# Side-chain preferences at the interface with a *Bradyrhizobium* VOC family protein

The target is a VOC family protein from *Bradyrhizobium*, or possibly one domain of it.

Target sequence: MLNAYLFYQDTCEAAFNFYAKVLGGKIEAMIRSSEAPPDMPATPGREKMIMHARMSLPDGGVLMASDVAAEHFHKPQGFSISLQVADPAEGERKFNALADGGAVTMPFAKTFWARGFGMCVDKFGIPWMVNCPAEGM

Starting minibinder: GEERLRRALREAEGPIEDFVRAVRAAIDESNGGNLDRAEPDPRFVLSLPAFFAQLDDKGFDNAEMVVILHAAWDLFKRVMAAR

In silico complex, binder last:
Amino acid sequence: MLNAYLFYQDTCEAAFNFYAKVLGGKIEAMIRSSEAPPDMPATPGREKMIMHARMSLPDGGVLMASDVAAEHFHKPQGFSISLQVADPAEGERKFNALADGGAVTMPFAKTFWARGFGMCVDKFGIPWMVNCPAEGM
Amino acid sequence: GEERLRRALREAEGPIEDFVRAVRAAIDESNGGNLDRAEPDPRFVLSLPAFFAQLDDKGFDNAEMVVILHAAWDLFKRVMAAR
């Protein structure tokens, strides 16, 4: 099974709570650095960092993520997470929710190949596509 | 209970061994064996995400994954002490 593993800079928990709300995701794991062995190396002041998080989505997709220290963090780019949504009205609602506080890079609209398609970067810096494929495709 | 924990640790043996190997490599190759300086090494930093991804694939829950992490760290310390 192929799953995305995302990295955040101190925003993993906030991001996953956001996706739970706007995508209907279920957080199945959320392990904090404070739960690690006390003598394991850790960046000072990072006790609230998320070591690991897992979310399942209603369609069976899975997201995993963790927080990383600033010196290891890189801006997410060169990929998008693609959501397939059958109903264009639901697709548009999810797109607008994901884009709220972020940036729209391609407005959600009908295309020659989809009943709705849009691209955005969410307020945590994750790039998304929302695709409502043409009927029968 | 104690039997549930023993089963979880047996089933996590592979991921535990992989974690110990990765952390040892990061310490030996990047920091001259100095554990206090291991955290900046990418292999150390990424050993936890890799470890937890393996545990998630095996279906362990949150509490089990925390217990398995503690066991893996204890094993690592014993391996390093035996060198």
């Amino acid at each position: 099974m192929l799953n995305a593993y995302l990295f955040y800079q101190d925003t993993c928990e906030a991001a996953f709570n956001f996706y739970a709300k706007v995508l209907g995701g279920k957080i199945e794991a959320m392990i904090r650095s404070s739960e690690a062995p006390p003598d394991m190396p850790a960046t000072p002041g990072r006790e609230k960092m998320i070591m690991h998080a897992r979310m399942s989505l209603p369609d069976g997709g899975v997201l995993m993520a963790s927080d990383v220290a600033a010196e290891h963090f890189h801006k997410p780019q060169g990929f998008s997470i693609s959501l397939q949504v059958a109903d264009p009205a639901e697709g548009e609602r999810k797109f607008n929710a994901l884009a709220d506080g972020g940036a729209v890079t391609m407005p959600f609209a009908k295309t020659f190949w989809a009943r709705g398609f849009g691209m955005c970067v969410d307020k945590f810096g994750i790039p998304w596509m929302v695709n409502c494929p043409a009927e029968g495709m | 209970g104690e039997e549930r924990l023993r089963r979880a640790l047996r089933e996590a043996e592979g991921p535990i061994e992989d974690f110990v190997r990765a952390v040892r490599a990061a310490i030996d190759e990047s920091n001259g064996g100095n554990l206090d300086r291991a955290e900046p090494d990418p292999r150390f930093v990424l050993s936890l995400p890799a470890f937890f991804a393996q545990l998630d694939d095996k279906g362990f829950d949150n509490a089990e994954m925390v217990v398995i992490l503690h066991a893996a760290w204890d094993l690592f310390k014993r391996v390093m002490a035996a060198r």

Structures and outcomes alike are computed here, and none comes from an assay.

## The target's E35–P41 segment and the H52–R54 strand

Trial 1 applies F19→L + H70→W to the starting binder, and greatly impairs predicted binding. Binder F19, in helix 1, loses a marginal contact with target M40. In helix 3, W70 keeps the hydrogen bond to the backbone of target E35 and spreads from P37 onto A36 and P38. These added contacts do not explain the decline. The template, meaning the best design so far, stays unchanged.

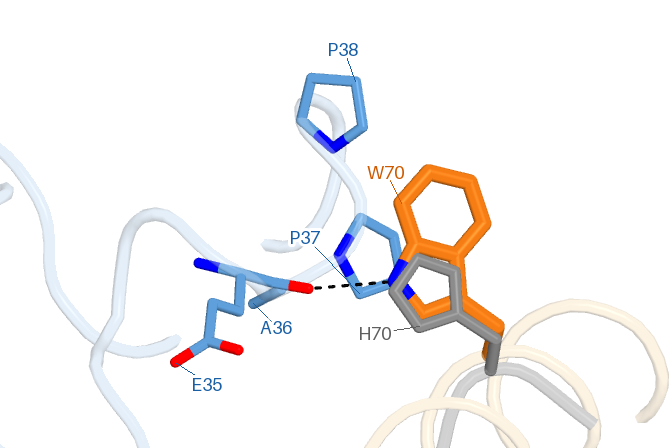
H70→W beside target E35, A36, P37 and P38, with the old side chain gray, the new one orange and target residues blue. In every panel, a dashed line is a polar contact in that particular model; a bond that most other predictions lack is treated as absent in the text.

When trial 2 introduces P42→E + D56→S into helix 2, predicted binding improves. Binder position 42 has no steady target contact in either form. Serine keeps the hydrogen bond to target H52 but packs less extensively, while binder D57 gains a salt bridge with target R54. Removing one of two adjacent carboxylates may free the other to pair with the arginine, although neither replacement is tested alone. Both enter the template.

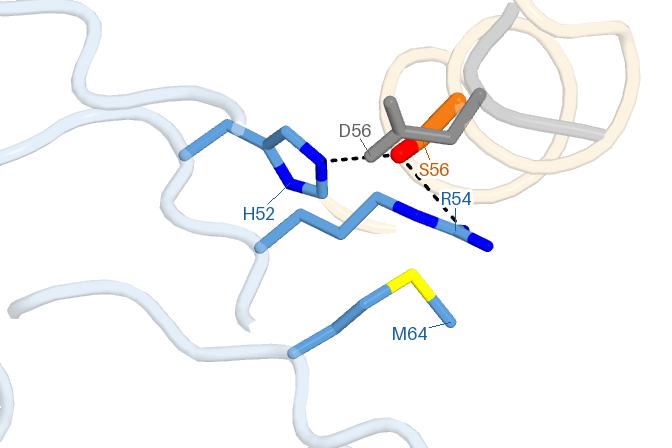
D56→S with target H52, R54 and M64.

The A53→F + H70→N variant of trial 3 should bind far less avidly than the template. Phenylalanine meets the same target residues as alanine, Y5 and M64, but the nearby S56–H52 and D57–R54 links to the target disappear, suggesting crowding. Asparagine loses the bond to the target's E35 backbone and only grazes P37. Either replacement could be responsible.

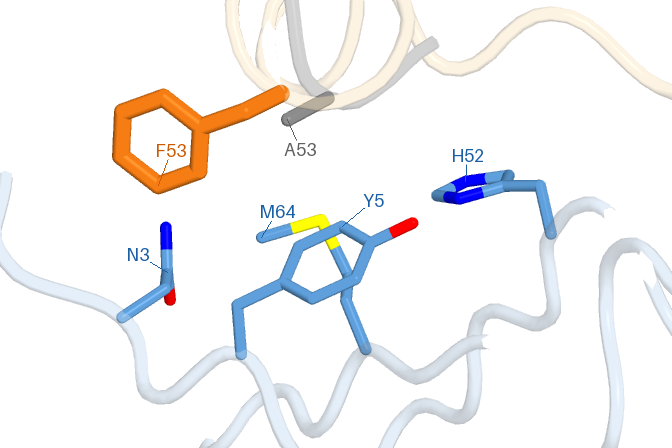
A53→F with target N3, Y5, H52 and M64.

In trial 4, D57→L + V66→I leaves predicted binding about level, and the template stands. Leucine gives up a hydrogen bond to target N3 and the R54 salt bridge, while isoleucine packs against target I31 and E35 as valine does. New contacts, including a backbone hydrogen bond from binder F60 to R54, may compensate. The salt bridge appears dispensable in this setting.

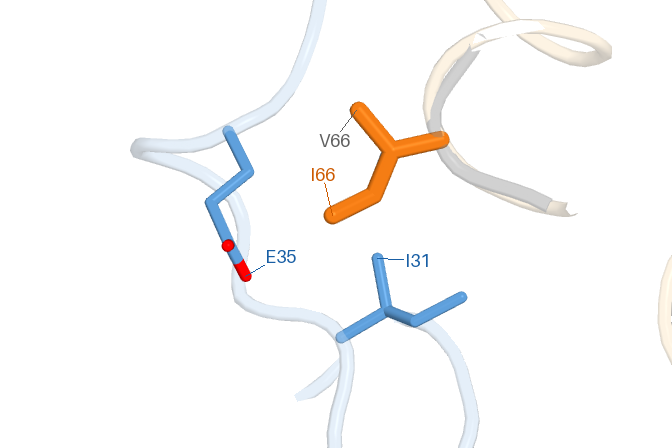
V66→I with target I31 and E35.

## Contacts around target M30, H72 and the loop

When trial 5 introduces L46→K + N62→D, predicted binding holds steady, and neither is retained. Lysine still packs on target H72, plausibly through its aliphatic stem. Aspartate, nearly the shape of asparagine, preserves helix 3's hydrogen bond to the target's M30 backbone and adds contact with I31.

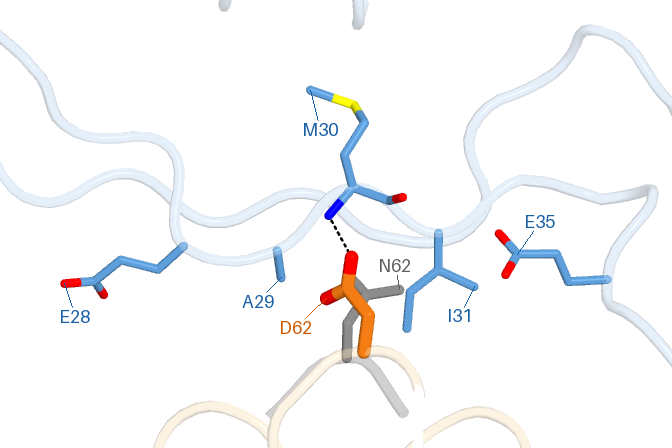
N62→D with target A29, M30 and I31.

At the same positions, the L46→F + N62→F variant of trial 6 should bind far more weakly. It cannot be placed reliably on the target, so its contacts are unknown. A phenyl ring cannot reproduce the hydrogen bond of N62, and either ring might be too bulky for its site.

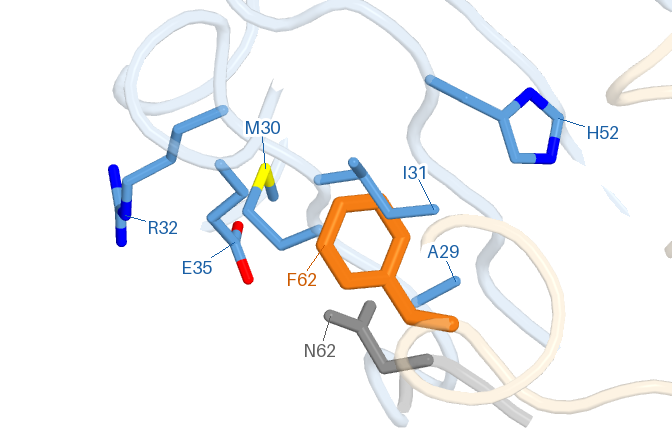
N62→F, laid onto the earlier design's pose, near target A29, M30 and I31.

Trial 7 combines F52→Y + W73→R and sharply impairs predicted binding, again leaving the pose uncertain. In the template, binder F52 packs against target I31, M51 and H52, while W73 covers target P37, D39, M40 and P41 and hydrogen-bonds to D39. Tyrosine may bring a hydroxyl into largely nonpolar surroundings. Arginine could in principle pair with D39, but lacks the broad indole face.

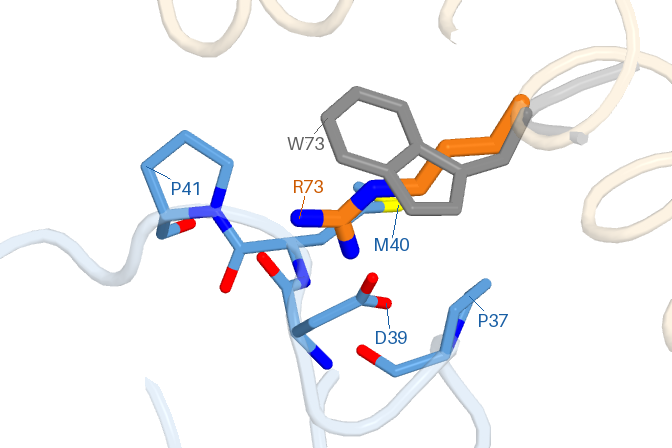
W73→R, laid onto the earlier design's pose, with target P37, D39, M40 and P41.

## The periphery and the packing beside it

When trial 8 introduces P40→R + V67→A, predicted binding improves. Neither binder position touches the target steadily, before or after. Elsewhere, binder V45 gains contact with target M40 and V66 loses target I31, which does little to explain the gain. An indirect effect on helices 2 and 3 is possible, since alanine favors helices and proline constrains the backbone. Both replacements join the template.

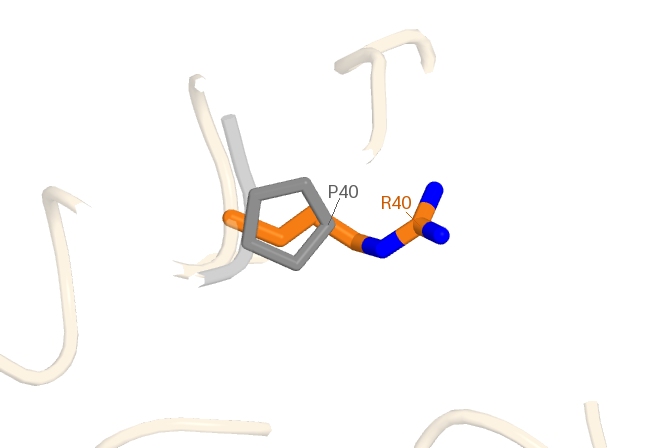
P40→R, with no target residue close enough to be drawn.

The D41→Q + L69→M variant of trial 9 should bind less well than this new template. Binder Q41 still meets target P41, and M69 keeps leucine's target partners A36, P37 and M51. However, binder S56 loses its hydrogen bonds to target H52 and R54, and D57 loses its salt bridge. A small shift across the interface may therefore matter more than the local packing.

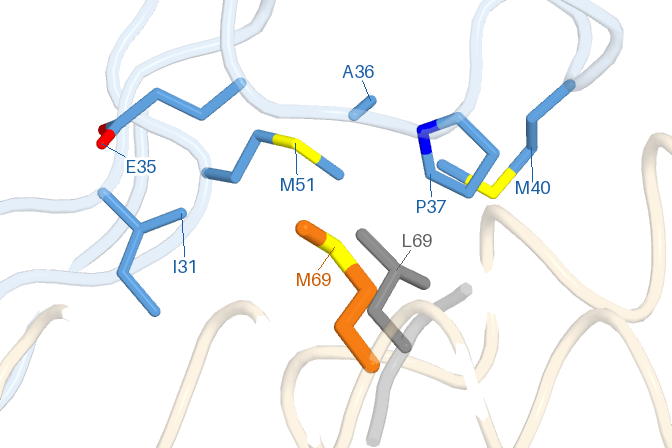
L69→M with target A36, P37 and M51.

## Polar and aromatic contacts across helices 2 and 3

In trial 10, L46→S + S56→V greatly impairs predicted binding. The short serine no longer reaches target H72. Valine packs on target R54 but has no hydroxyl to bond with it or with H52. Binder P49 and A53 also lose contact with target F7 and Y5, respectively, suggesting that helix 2 sits less closely.

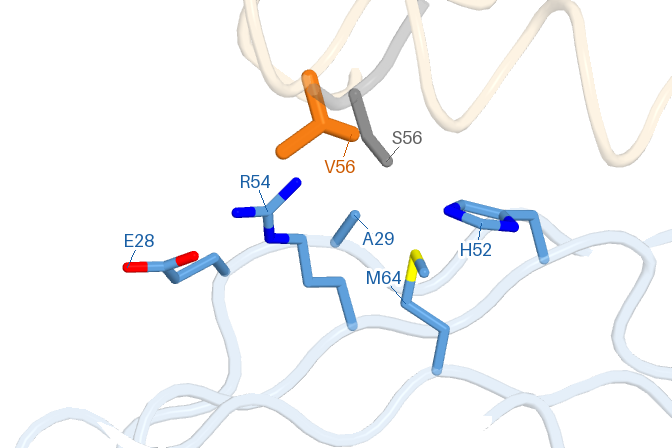
S56→V with target H52, R54 and M64.

When trial 11 introduces D57→Q + W73→I, predicted binding falls steeply. Glutamine makes no steady contact, and isoleucine retains target P37 and M40 but loses D39 and P41. Binder V45 and L48 also lose their packing on this loop. Since trial 4 tolerates removal of the D57 salt bridge, loss of the tryptophan is the likelier cause.

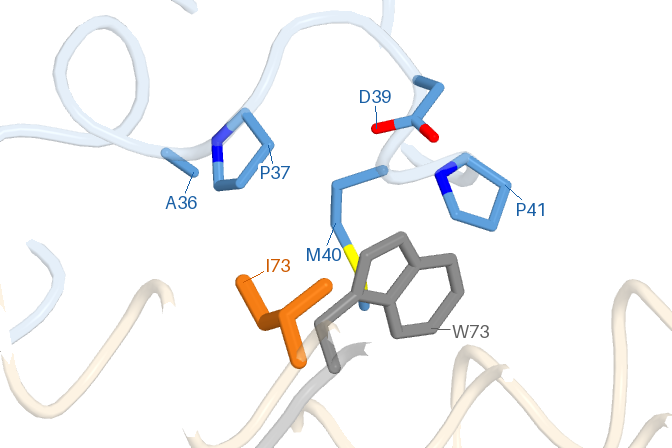
W73→I with target P37, D39, M40 and P41.

The N62→D + D74→P variant of trial 12 should bind much as the template does, and is not adopted. Aspartate again keeps the bond to the target's M30 backbone. Binder position 74 has no steady target contact, and the prediction tolerates proline there despite its tendency to disrupt helices.

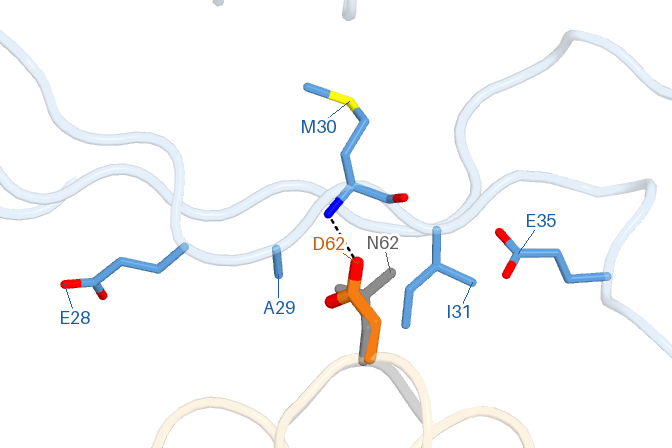
N62→D with target A29, M30 and I31.

## The surface around target I31 and M51

Trial 13 makes E42→D + F52→M, which impairs predicted binding. Shortening binder E42 removes a close approach to the like-charged target E71, which ought to help. Methionine, however, keeps only target H52 and loses I31 and M51. The flexible chain apparently cannot span the surface that the ring covers.

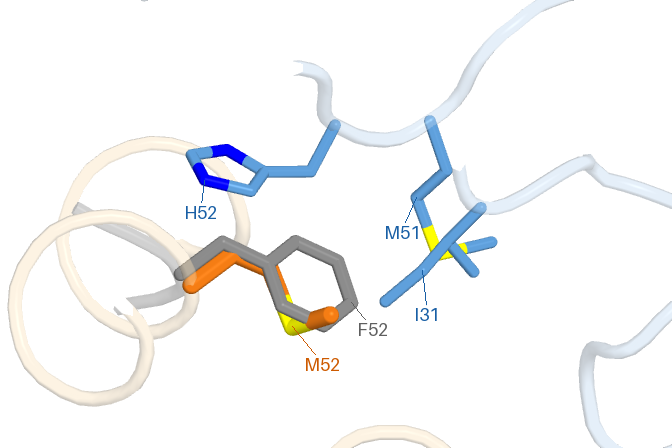
F52→M with target I31, M51 and H52.

When trial 14 introduces M65→K + V66→G into helix 3, predicted binding declines sharply. Lysine retains target I31 but loses H52, and brings a charge beside a hydrophobic residue. Glycine abandons the packing on target E35 and may also destabilize the helix. These effects cannot be separated.

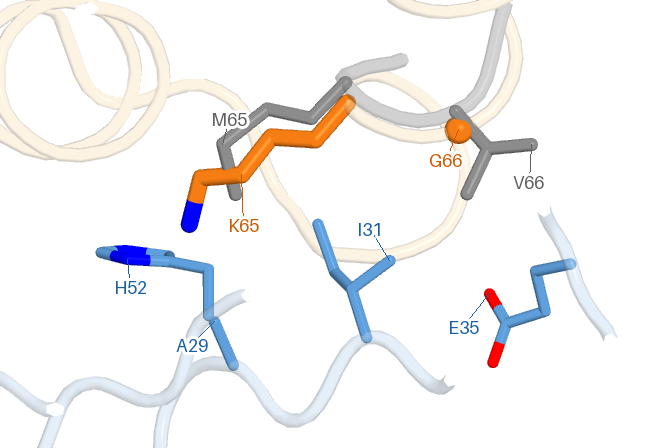
M65→K + V66→G with target I31, E35 and H52.

The D41→S + A53→E variant of trial 15 should bind less avidly than the template. Serine still touches target P41, and glutamate still touches target Y5 and M64, so the contacts offer no explanation. A carboxylate may be costly against these largely nonpolar partners, and together with trial 3 this hints that binder position 53 is best kept small.

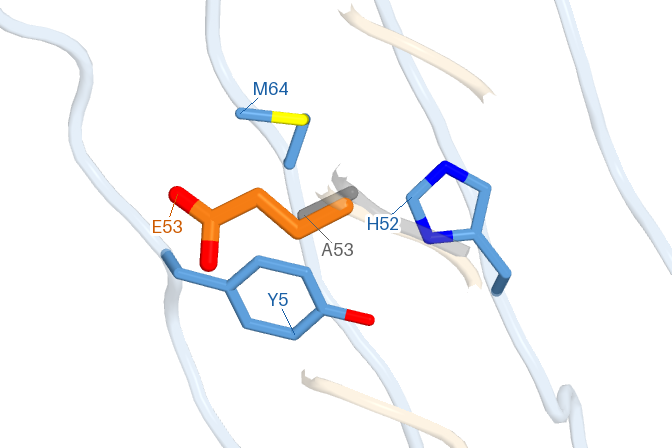
A53→E with target Y5, H52 and M64.

In trial 16, F52→M + N62→K weakens predicted binding. Lysine keeps a hydrogen bond to the target's M30 backbone and adds a salt bridge with E35, yet methionine again loses target I31 and M51. The recurrence of this loss from trial 13 points to binder position 52, and the new ion pair seems insufficient to offset it.

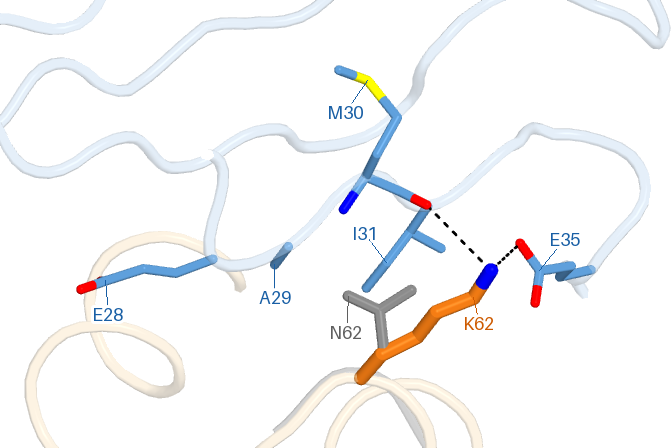
N62→K with target M30, I31 and E35.

When trial 17 introduces N62→D + L69→Y, predicted binding declines. Tyrosine adds a hydrogen bond to the target's A36 backbone and reaches M40, while binder L48 loses its own contact with M40. Because D62 behaves as it does in two neutral trials, tyrosine is the likelier cause, perhaps by crowding a site that leucine fits.

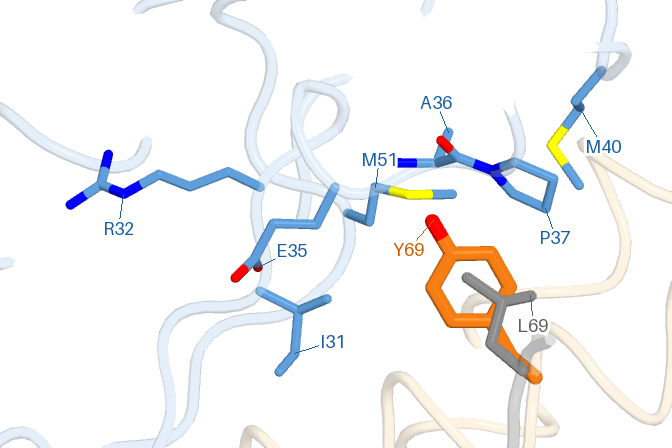
L69→Y with target A36, P37, M40 and M51.

The F52→V + D57→E variant of trial 18 should bind far less avidly than the template. Valine, like methionine, touches only target H52, and binder P49 loses target F7. The longer glutamate packs on target M64 instead of pairing with R54. The missing ring is a probable contributor, although both replacements may play a part.

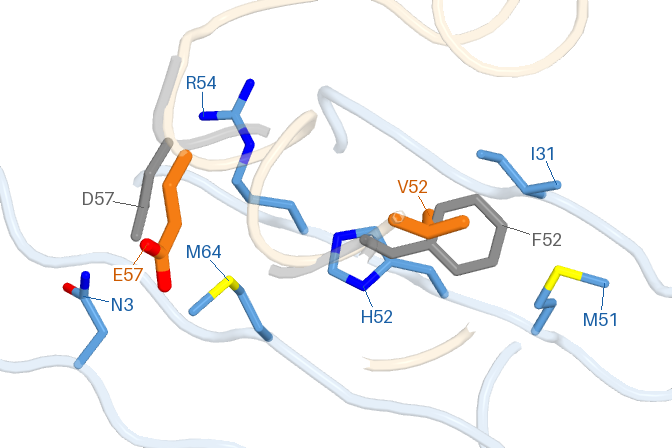
F52→V + D57→E with target I31, M51, H52, R54 and M64.

## What the target favors

The best design is that of trial 8, carrying P40→R + P42→E + D56→S + V67→A. Its interface is confidently modelled, and its predicted binding is far better than that of the starting binder.

Its sequence is: GEERLRRALREAEGPIEDFVRAVRAAIDESNGGNLDRAERDERFVLSLPAFFAQLSDKGFDNAEMVAILHAAWDLFKRVMAAR

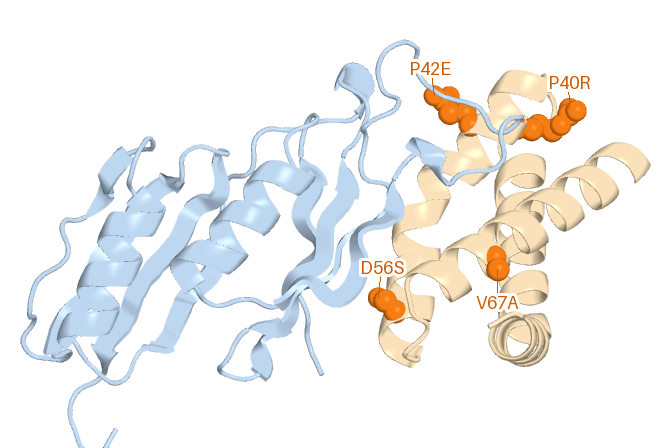
The final complex, with the target pale blue, the binder pale orange and side chains that differ from the start as orange spheres.

With the caveat that every trial changes two residues, the predictions favor aromatic side chains at two central binder positions: phenylalanine at 52 across target I31, M51 and H52, and tryptophan at 73 on the target's P37–P41 loop. Around them, they favor moderate hydrophobic side chains in helix 3 (M65, V66 and L69), a small alanine at 53 against target Y5 and M64, and enough length at 46 to reach target H72.

The preferred polar contacts come from binder S56 to target H52 and R54, from H70 to the target's E35 backbone, and from asparagine or aspartate at 62 to its M30 backbone. The salt bridge from binder D57 appears optional. The predictions argue against replacing either central aromatic, enlarging positions 53 or 69, or putting nonpolar residues at 56 or 62. They also caution against adding a hydrogen bond or salt bridge at the expense of existing packing.